# Designing a minibinder against a putative Se/S carrier protein-like domain

The target is a putative Se/S carrier protein-like domain-containing protein from Bacillota.

Target sequence: MTTCAVFRSRSQALSFASRLSASGVRVSVVPAPKEAGIGCGLCVKFSSRDYSKARTILSMYGYDSFRGFFG

Starting binder sequence: GKGGDEDDEDELADLFNRLLRLFRRAGDDRAKDIRRRALAPMKAYDENEDNYDYVVNELRALIKELKAAIKKKKKKQ

Here is the predicted structure of the unmutated complex.
């Protein structure tokens, strides 16, 4: 199972992806899905088993362009 | 093409994925430096998607620099 963390800011997506990757999580970056309703943006894909690590990073840093998890 | 185009977003995502894999291989100091230097072009793209060509060129240059740094470190003796 994979989860997408969706960001309107490409710089925030890169920052989040690199922090999640540094914590030992395999990540990939893809264009945000149209159903996210944000127009252009990126999503960071990771295994749903690592959701708690993703939430921890989101709570530690200010990602004001984060729009939600899609899956 | 301009930013937000389907092919443009795919290329940008590909460049990010290449950077992420290289960051994991490069060691902390070099990865930290290149990651910091990638943020400015990405903010330029966030502000105006017409900056697409500039951003792609900057990311490709950083990828090339990071690959060269990894190659030097991978010399095992």
């Amino acid at each position: 199972m994979t989860t997408c963390a969706v960001f309107r800011s490409r710089s925030q997506a890169l920052s989040f992806a690199s922090r999640l990757s540094a914590s030992g999580v395999r990540v990939s970056v893809v264009p945000a899905p149209k159903e996210a309703g944000i127009g252009c943006g990126l999503c960071v894909k990771f295994s749903s088993r690592d959701y708690s690590k993703a939430r921890t990073i989101l709570s530690m840093y200010g990602y004001d362009s984060f729009r939600g998890f899609f899956g | 093409g301009k930013g937000g185009d389907e092919d443009d977003e795919d290329e940008l995502a590909d460049l990010f994925n290449r950077l992420l894999r290289l960051f994991r291989r490069a060691g902390d100091d070099r990865a930290k430096d290149i990651r910091r230097r990638a943020l400015a072009p990405m903010k330029a793209y966030d502000e105006n998607e017409d900056n697409y060509d500039y951003v792609v060129n900057e990311l490709r240059a950083l990828i090339k620099e990071l690959k060269a740094a990894i190659k030097k470190k991978k010399k095992k003796q």

Every structure and binding outcome described here comes from computation, not from experiment.

## The binder helices and target R10

Problem: What follows from G4->P in the binder's opening loop and E9->D in helix 1?

Solution: Predicted binding is essentially unchanged, so the starting design remains the running best. Like E9, binder D9 forms a salt bridge with target R10 and packs against target P31, suggesting that either acid can reach. Binder P4 gives up only the faint contacts of G4.

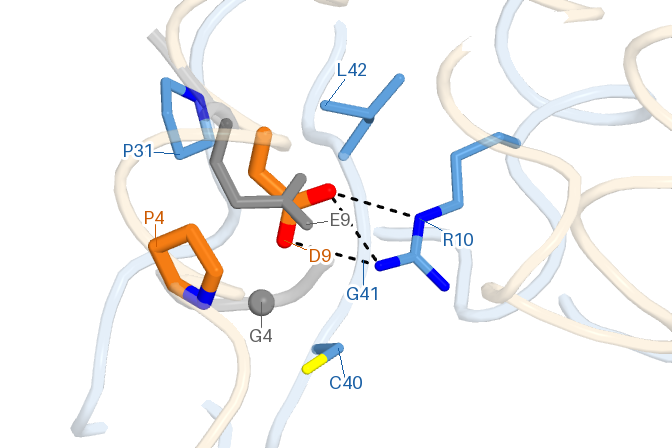
E9->D and G4->P near target R10, P31 and C40, with old side chains gray, new ones orange and target residues blue. Only one of the repeated predictions is pictured each time, with dashes for its possible hydrogen bonds; the description keeps to bonds found in a majority of the models.

Problem: How does the binder fare with D10->E and R24->F in helix 1, plus K43->R and D46->E in helix 2?

Solution: Predicted binding is reduced. Binder E46 keeps hydrogen bonds to target S9 and S11 but loses the one D46 makes to the target R10 backbone. The longer acid may fit less well, outweighing the removal of binder R24's like charge beside target R26.

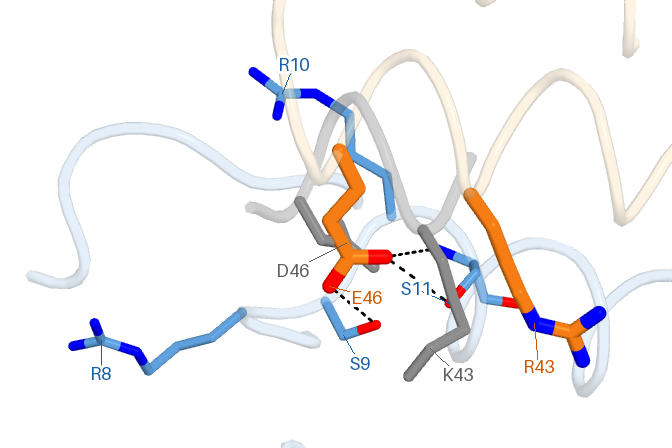
D46->E and K43->R beside target S9, R10 and S11.

Problem: What happens with D10->L, Y45->D, D46->S and E49->W, spread across the binder's three helices?

Solution: This variant is predicted to diminish binding. Target R10 loses its packing with binder Y45 and its salt bridge with binder E49, while serine fails to reproduce binder D46's hydrogen bonds. New packing between binder L10 and target P31 apparently cannot compensate.

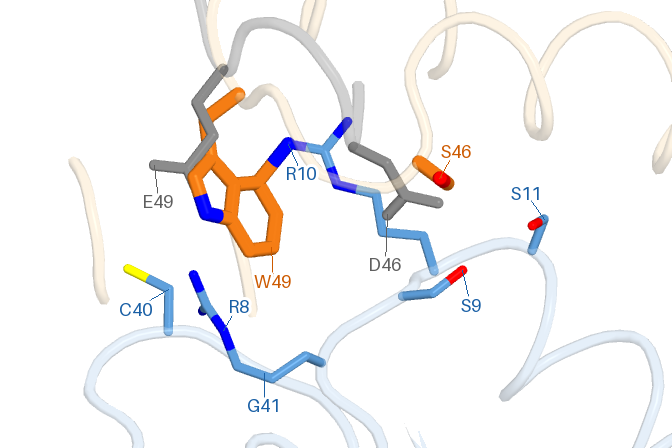
D46->S and E49->W near target S9, R10, S11 and C40.

## Across the target's helix and strand

Problem: What do L20->D in binder helix 1 and K43->E in helix 2 do?

Solution: Predicted binding is reduced. Binder L20 rests against target A17 and S18, whereas D20 only grazes the surface. The binder shifts, and its E43 forms a salt bridge with target R19. Putting a charge at a packing position probably costs more than that bridge returns.

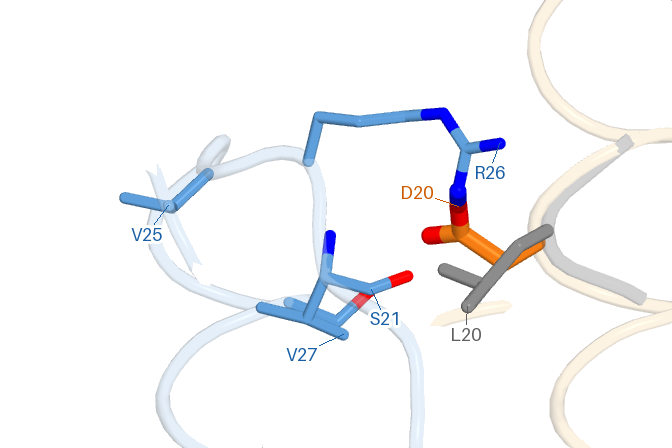
L20->D near target S21, R26 and V27, with the old binder overlaid on the new pose.

Problem: Suppose binder helix 1 takes A13->F and L20->Y. What results?

Solution: Predicted binding is greatly reduced, and no reliable bound arrangement emerges. In the running best, binder A13 lies against target V29 and V30, and binder L20 against the target helix. Either site may lack room for an aromatic ring.

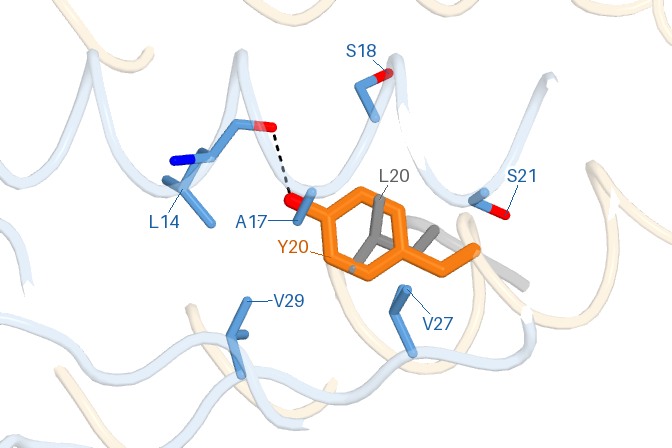
L20->Y among target A17, S18 and V27.

Problem: What comes of D10->V, L12->D and R24->L in binder helix 1, with D46->Q in helix 2?

Solution: They are predicted to diminish binding sharply. The binder cannot be placed with confidence, so its new contacts are unknown. Losing the aspartate that hydrogen-bonds to target S9, R10 and S11 is one plausible cause.

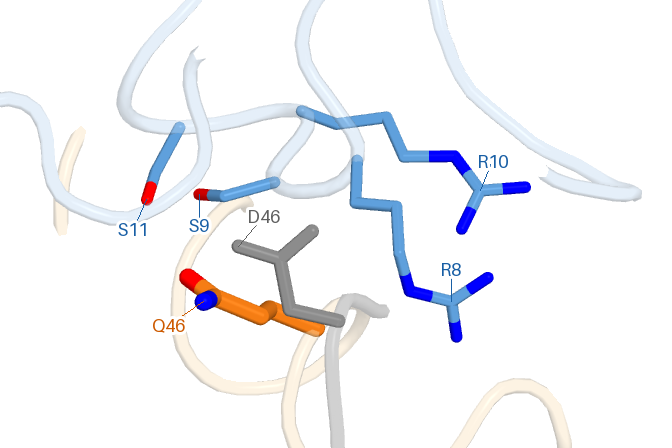
D46->Q beside target S9, R10 and S11, with the variant overlaid on the earlier pose.

Problem: How does the binder respond to E9->M and F16->A in helix 1, with L39->I and M42->F in helix 2?

Solution: Predicted binding is greatly improved, and this variant becomes the running best. Binder M9 trades a salt bridge for packing against target R10, C40 and L42, while still touching target P31. Binder F16 spans target R10, L14, V29 and L42; alanine keeps only V29. Binder I39 moves from target S11 to L14 and S15, and binder F42 adds target L14 to its position's contacts with R10 and S11.

Other nonpolar side chains thus seem to take over the surface that binder F16 vacates, though no replacement can be credited alone.

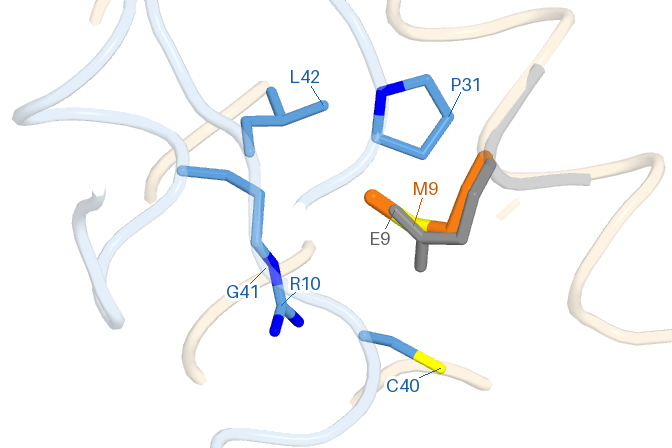
E9->M among target R10, P31, C40 and L42.

Problem: What is the effect of adding R25->E in binder helix 1 and R35->M in helix 2?

Solution: The pair is predicted to boost binding, and both replacements join the running best. Binder R35 hydrogen-bonds to target S18, whereas M35 packs against target L14, plausibly extending the nonpolar cover over that leucine. Binder L20 also gains target V27, and binder F23 gains target S18. Binder position 25 has no stable contact before or after, though an indirect contribution is possible.

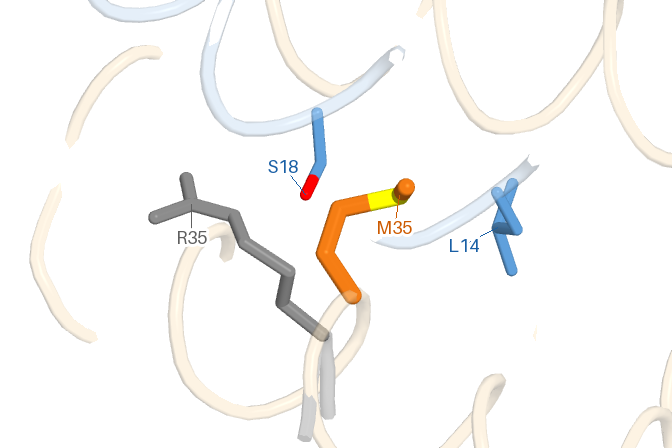
R35->M beside target L14 and S18.

## Around target L14 and S18

Problem: What happens when the binder takes L20->I and F23->R in helix 1, F42->M in helix 2 and E49->K in helix 3?

Solution: Predicted binding is reduced. Binder I20 loses target S18, and binder R23 gives up the ring's packing against target S18, S21 and A22. Binder K49 cannot keep the salt bridge with target R10. Any of these losses could matter, while binder M42 retains the same neighbours.

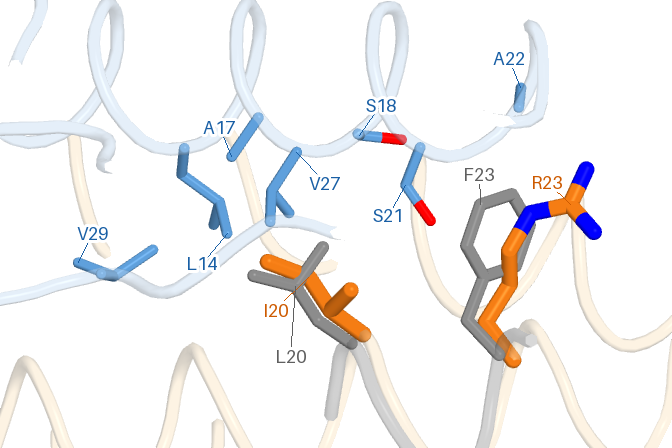
L20->I and F23->R near target A17, S18, A22 and V27.

Problem: How do A13->T in binder helix 1 and A38->M, F42->Y and Y45->F in helix 2 fare?

Solution: Predicted binding is strongly reduced. The replaced residues largely keep their partners, and binder M38 gains packing against target L14. However, binder position 45 loses its backbone hydrogen bond to target R10, binder D5 and M9 lose target C40, and M9 also leaves target P31. The branched threonine may displace the start of helix 1.

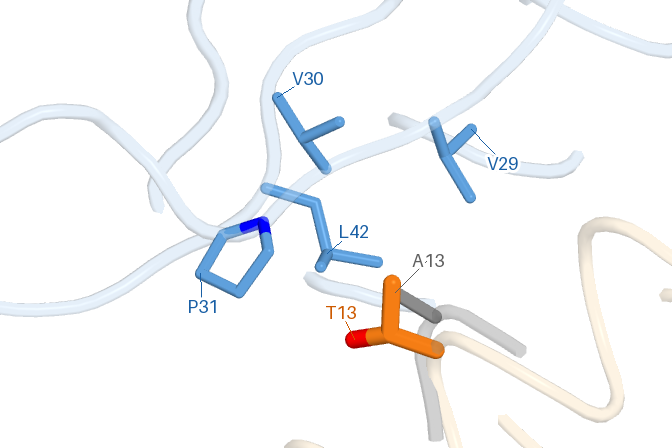
A13->T against target V29, V30 and P31.

Problem: What follows from F23->Y in binder helix 1 and Y45->F in helix 2?

Solution: Predicted binding is about unchanged, and neither replacement is kept. Binder Y23 holds target S18 but loses S21 and A22. Binder F45 preserves both the packing and the backbone hydrogen bond with target R10, so the hydroxyl at this position appears dispensable.

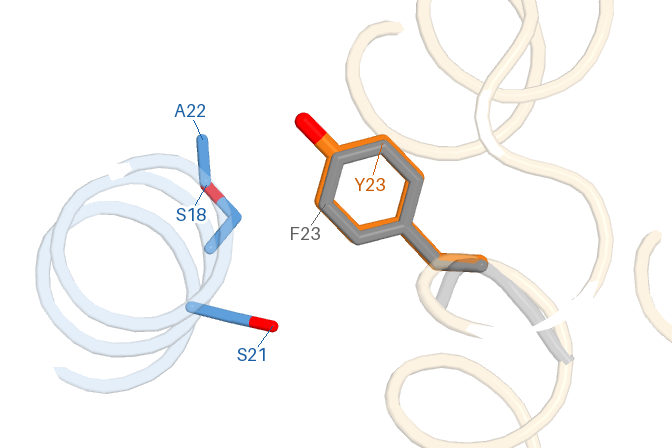
F23->Y beside target S18, S21 and A22.

Problem: What do M9->I, A13->F and N17->I in binder helix 1 do alongside D46->Y in helix 2?

Solution: They are predicted to diminish binding severely, leaving no trustworthy model of the complex. Binder N17 and D46 normally hydrogen-bond to the target backbone, at V29 and at R10 and S11 respectively. Removing these short polar groups while enlarging binder A13 probably disrupts the seating of both helices.

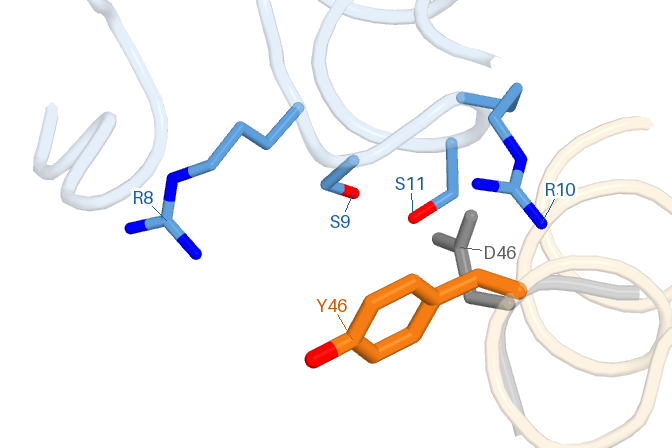
D46->Y near target S9, R10 and S11, with the variant superimposed on the earlier pose.

Problem: Binder helix 2 takes M35->W and F42->K. What is the outcome?

Solution: Predicted binding is greatly reduced. Binder W35 leaves target L14 and hydrogen-bonds to target S18, while binder K42 makes no lasting contact. The salt bridge from binder E49 to target R10 also disappears. Uncovering the nonpolar target L14 is a likely part of the cost.

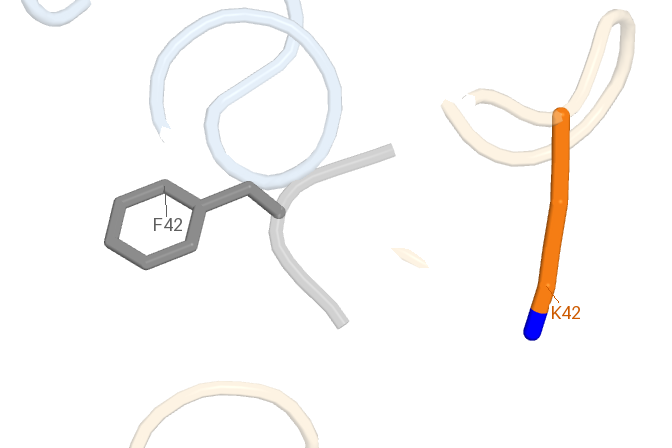
F42->K, with the old binder overlaid on the new pose and no target residue near enough to draw.

Problem: What results from M9->Q, A13->P and L20->A in binder helix 1, with F42->Y in helix 2?

Solution: Predicted binding is sharply reduced, and the binder's placement becomes uncertain. Proline may distort helix 1 where it meets the target strand, while glutamine and alanine offer less nonpolar surface than the residues they replace.

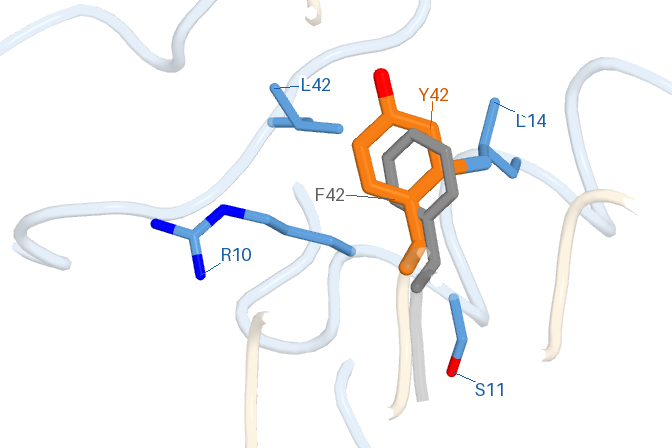
F42->Y near target R10, S11 and L14.

Problem: How does the binder fare with L20->K in helix 1 and F42->M in helix 2?

Solution: The pair is predicted to diminish binding greatly. Binder K20 hydrogen-bonds to the target V27 backbone but abandons target A17 and S18, and binder F23 also loses S18. Because binder M42 keeps the ring's partners, the charged lysine is the likelier cause, although it is not tested alone.

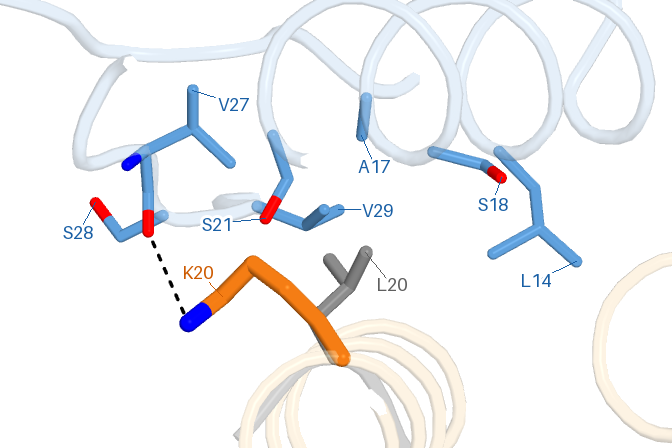
L20->K among target A17, S18 and V27.

## The flanks of the interface and target C40

Problem: What comes of G1->S at the binder's tip, R24->K in helix 1, and F42->M and Y45->L in helix 2?

Solution: Predicted binding is reduced. Binder M42 and L45 still touch target R10, but position 45 loses its backbone hydrogen bond, and binder D5 leaves target C40. Flat rings may suit the arginine better than aliphatic chains do. Binder S1 and K24 make little or no contact.

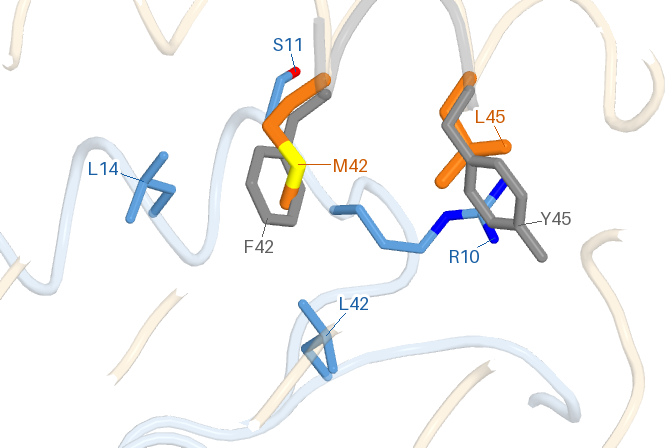
F42->M and Y45->L beside target R10, S11 and L14.

Problem: What happens with D5->Y and F23->Q in binder helix 1, plus I39->W and K43->N in helix 2?

Solution: This variant is predicted to diminish binding. Binder Y5 hydrogen-bonds to the target C40 backbone, and binder Q23 to target S18. Yet the packing of binder F23 is gone, and binder W39 meets target S11 instead of L14 and S15. The new hydrogen bonds seem a poor exchange for close packing along the target helix.

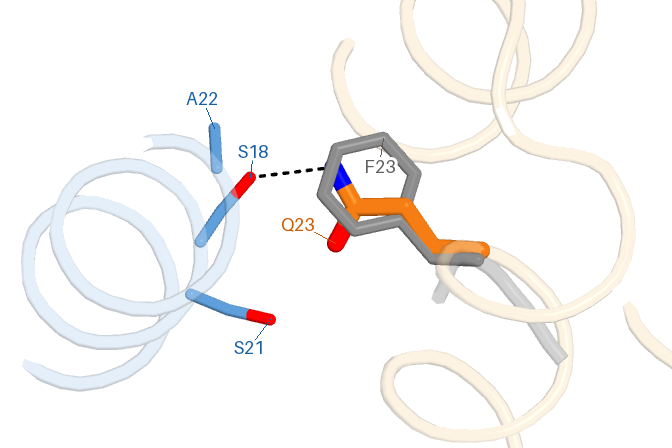
F23->Q near target S18, S21 and A22.

Problem: What is the effect of A13->K in binder helix 1 and K43->E in helix 2?

Solution: Predicted binding is reduced. Binder K13 reaches target L42 but loses V29, and binder E43 settles against target S11. As in the variant containing A13->T, binder D5 and M9 lose target C40 and M9 loses target P31, again suggesting that extra bulk at position 13 pushes this end of the helix away.

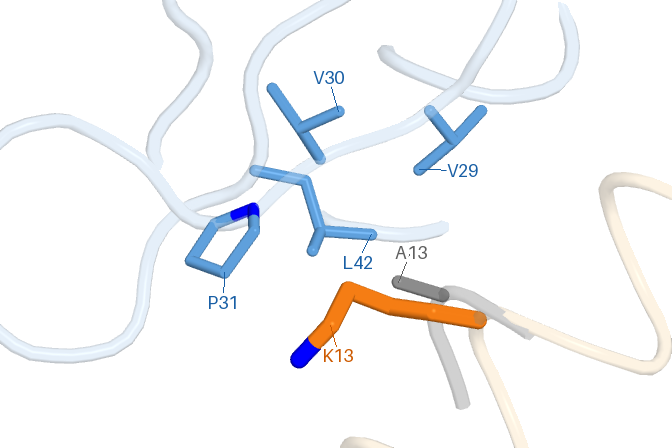
A13->K among target V29, V30, P31 and L42.

Problem: How do N17->M in binder helix 1 and F42->L in helix 2 fare?

Solution: They are predicted to diminish binding. Binder M17 lies against target V27 and S28 but lacks the asparagine's hydrogen bond to the target V29 backbone. Binder L42 keeps the same partners with a smaller side chain. Either the missing bond or looser packing could be responsible.

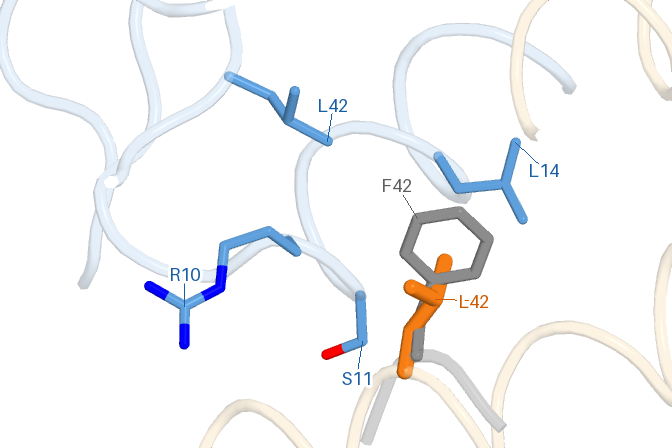
F42->L beside target R10, S11 and L14.

## The whole interface

The overall best design carries E9->M, F16->A, R25->E, R35->M, L39->I and M42->F. Its predicted binding is greatly improved over the start, and its interface is modelled with confidence.

Final binder sequence: GKGGDEDDMDELADLANRLLRLFREAGDDRAKDIMRRAIAPFKAYDENEDNYDYVVNELRALIKELKAAIKKKKKKQ

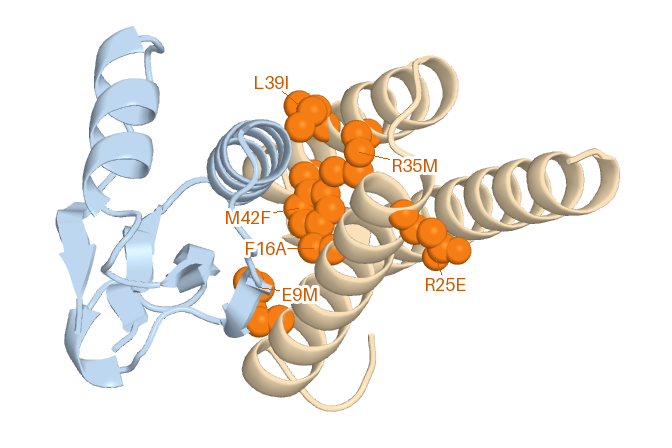
The final complex, with the target pale blue, the binder pale orange and side chains that differ from the start as orange spheres.

Because every variant combines replacements, the preferences of single positions are inferences. The predictions favor nonpolar cover over the target helix: binder M35, I39 and an aromatic F42 around target L14, with binder L20 and F23 around target S18. Along the target strand, they favor small alanines at binder positions 13 and 16, beside a flexible M9 that reaches target P31, C40 and L42.

They also favor keeping the polar anchors: binder N17 at the target V29 backbone, a short acid at binder position 46 for target S9, R10 and S11, and binder E49 opposite target R10. Tyrosine or phenylalanine serves at binder position 45. They disfavor bulk or proline at binder position 13, charge at positions 20 and 42, and trading established packing for new hydrogen bonds.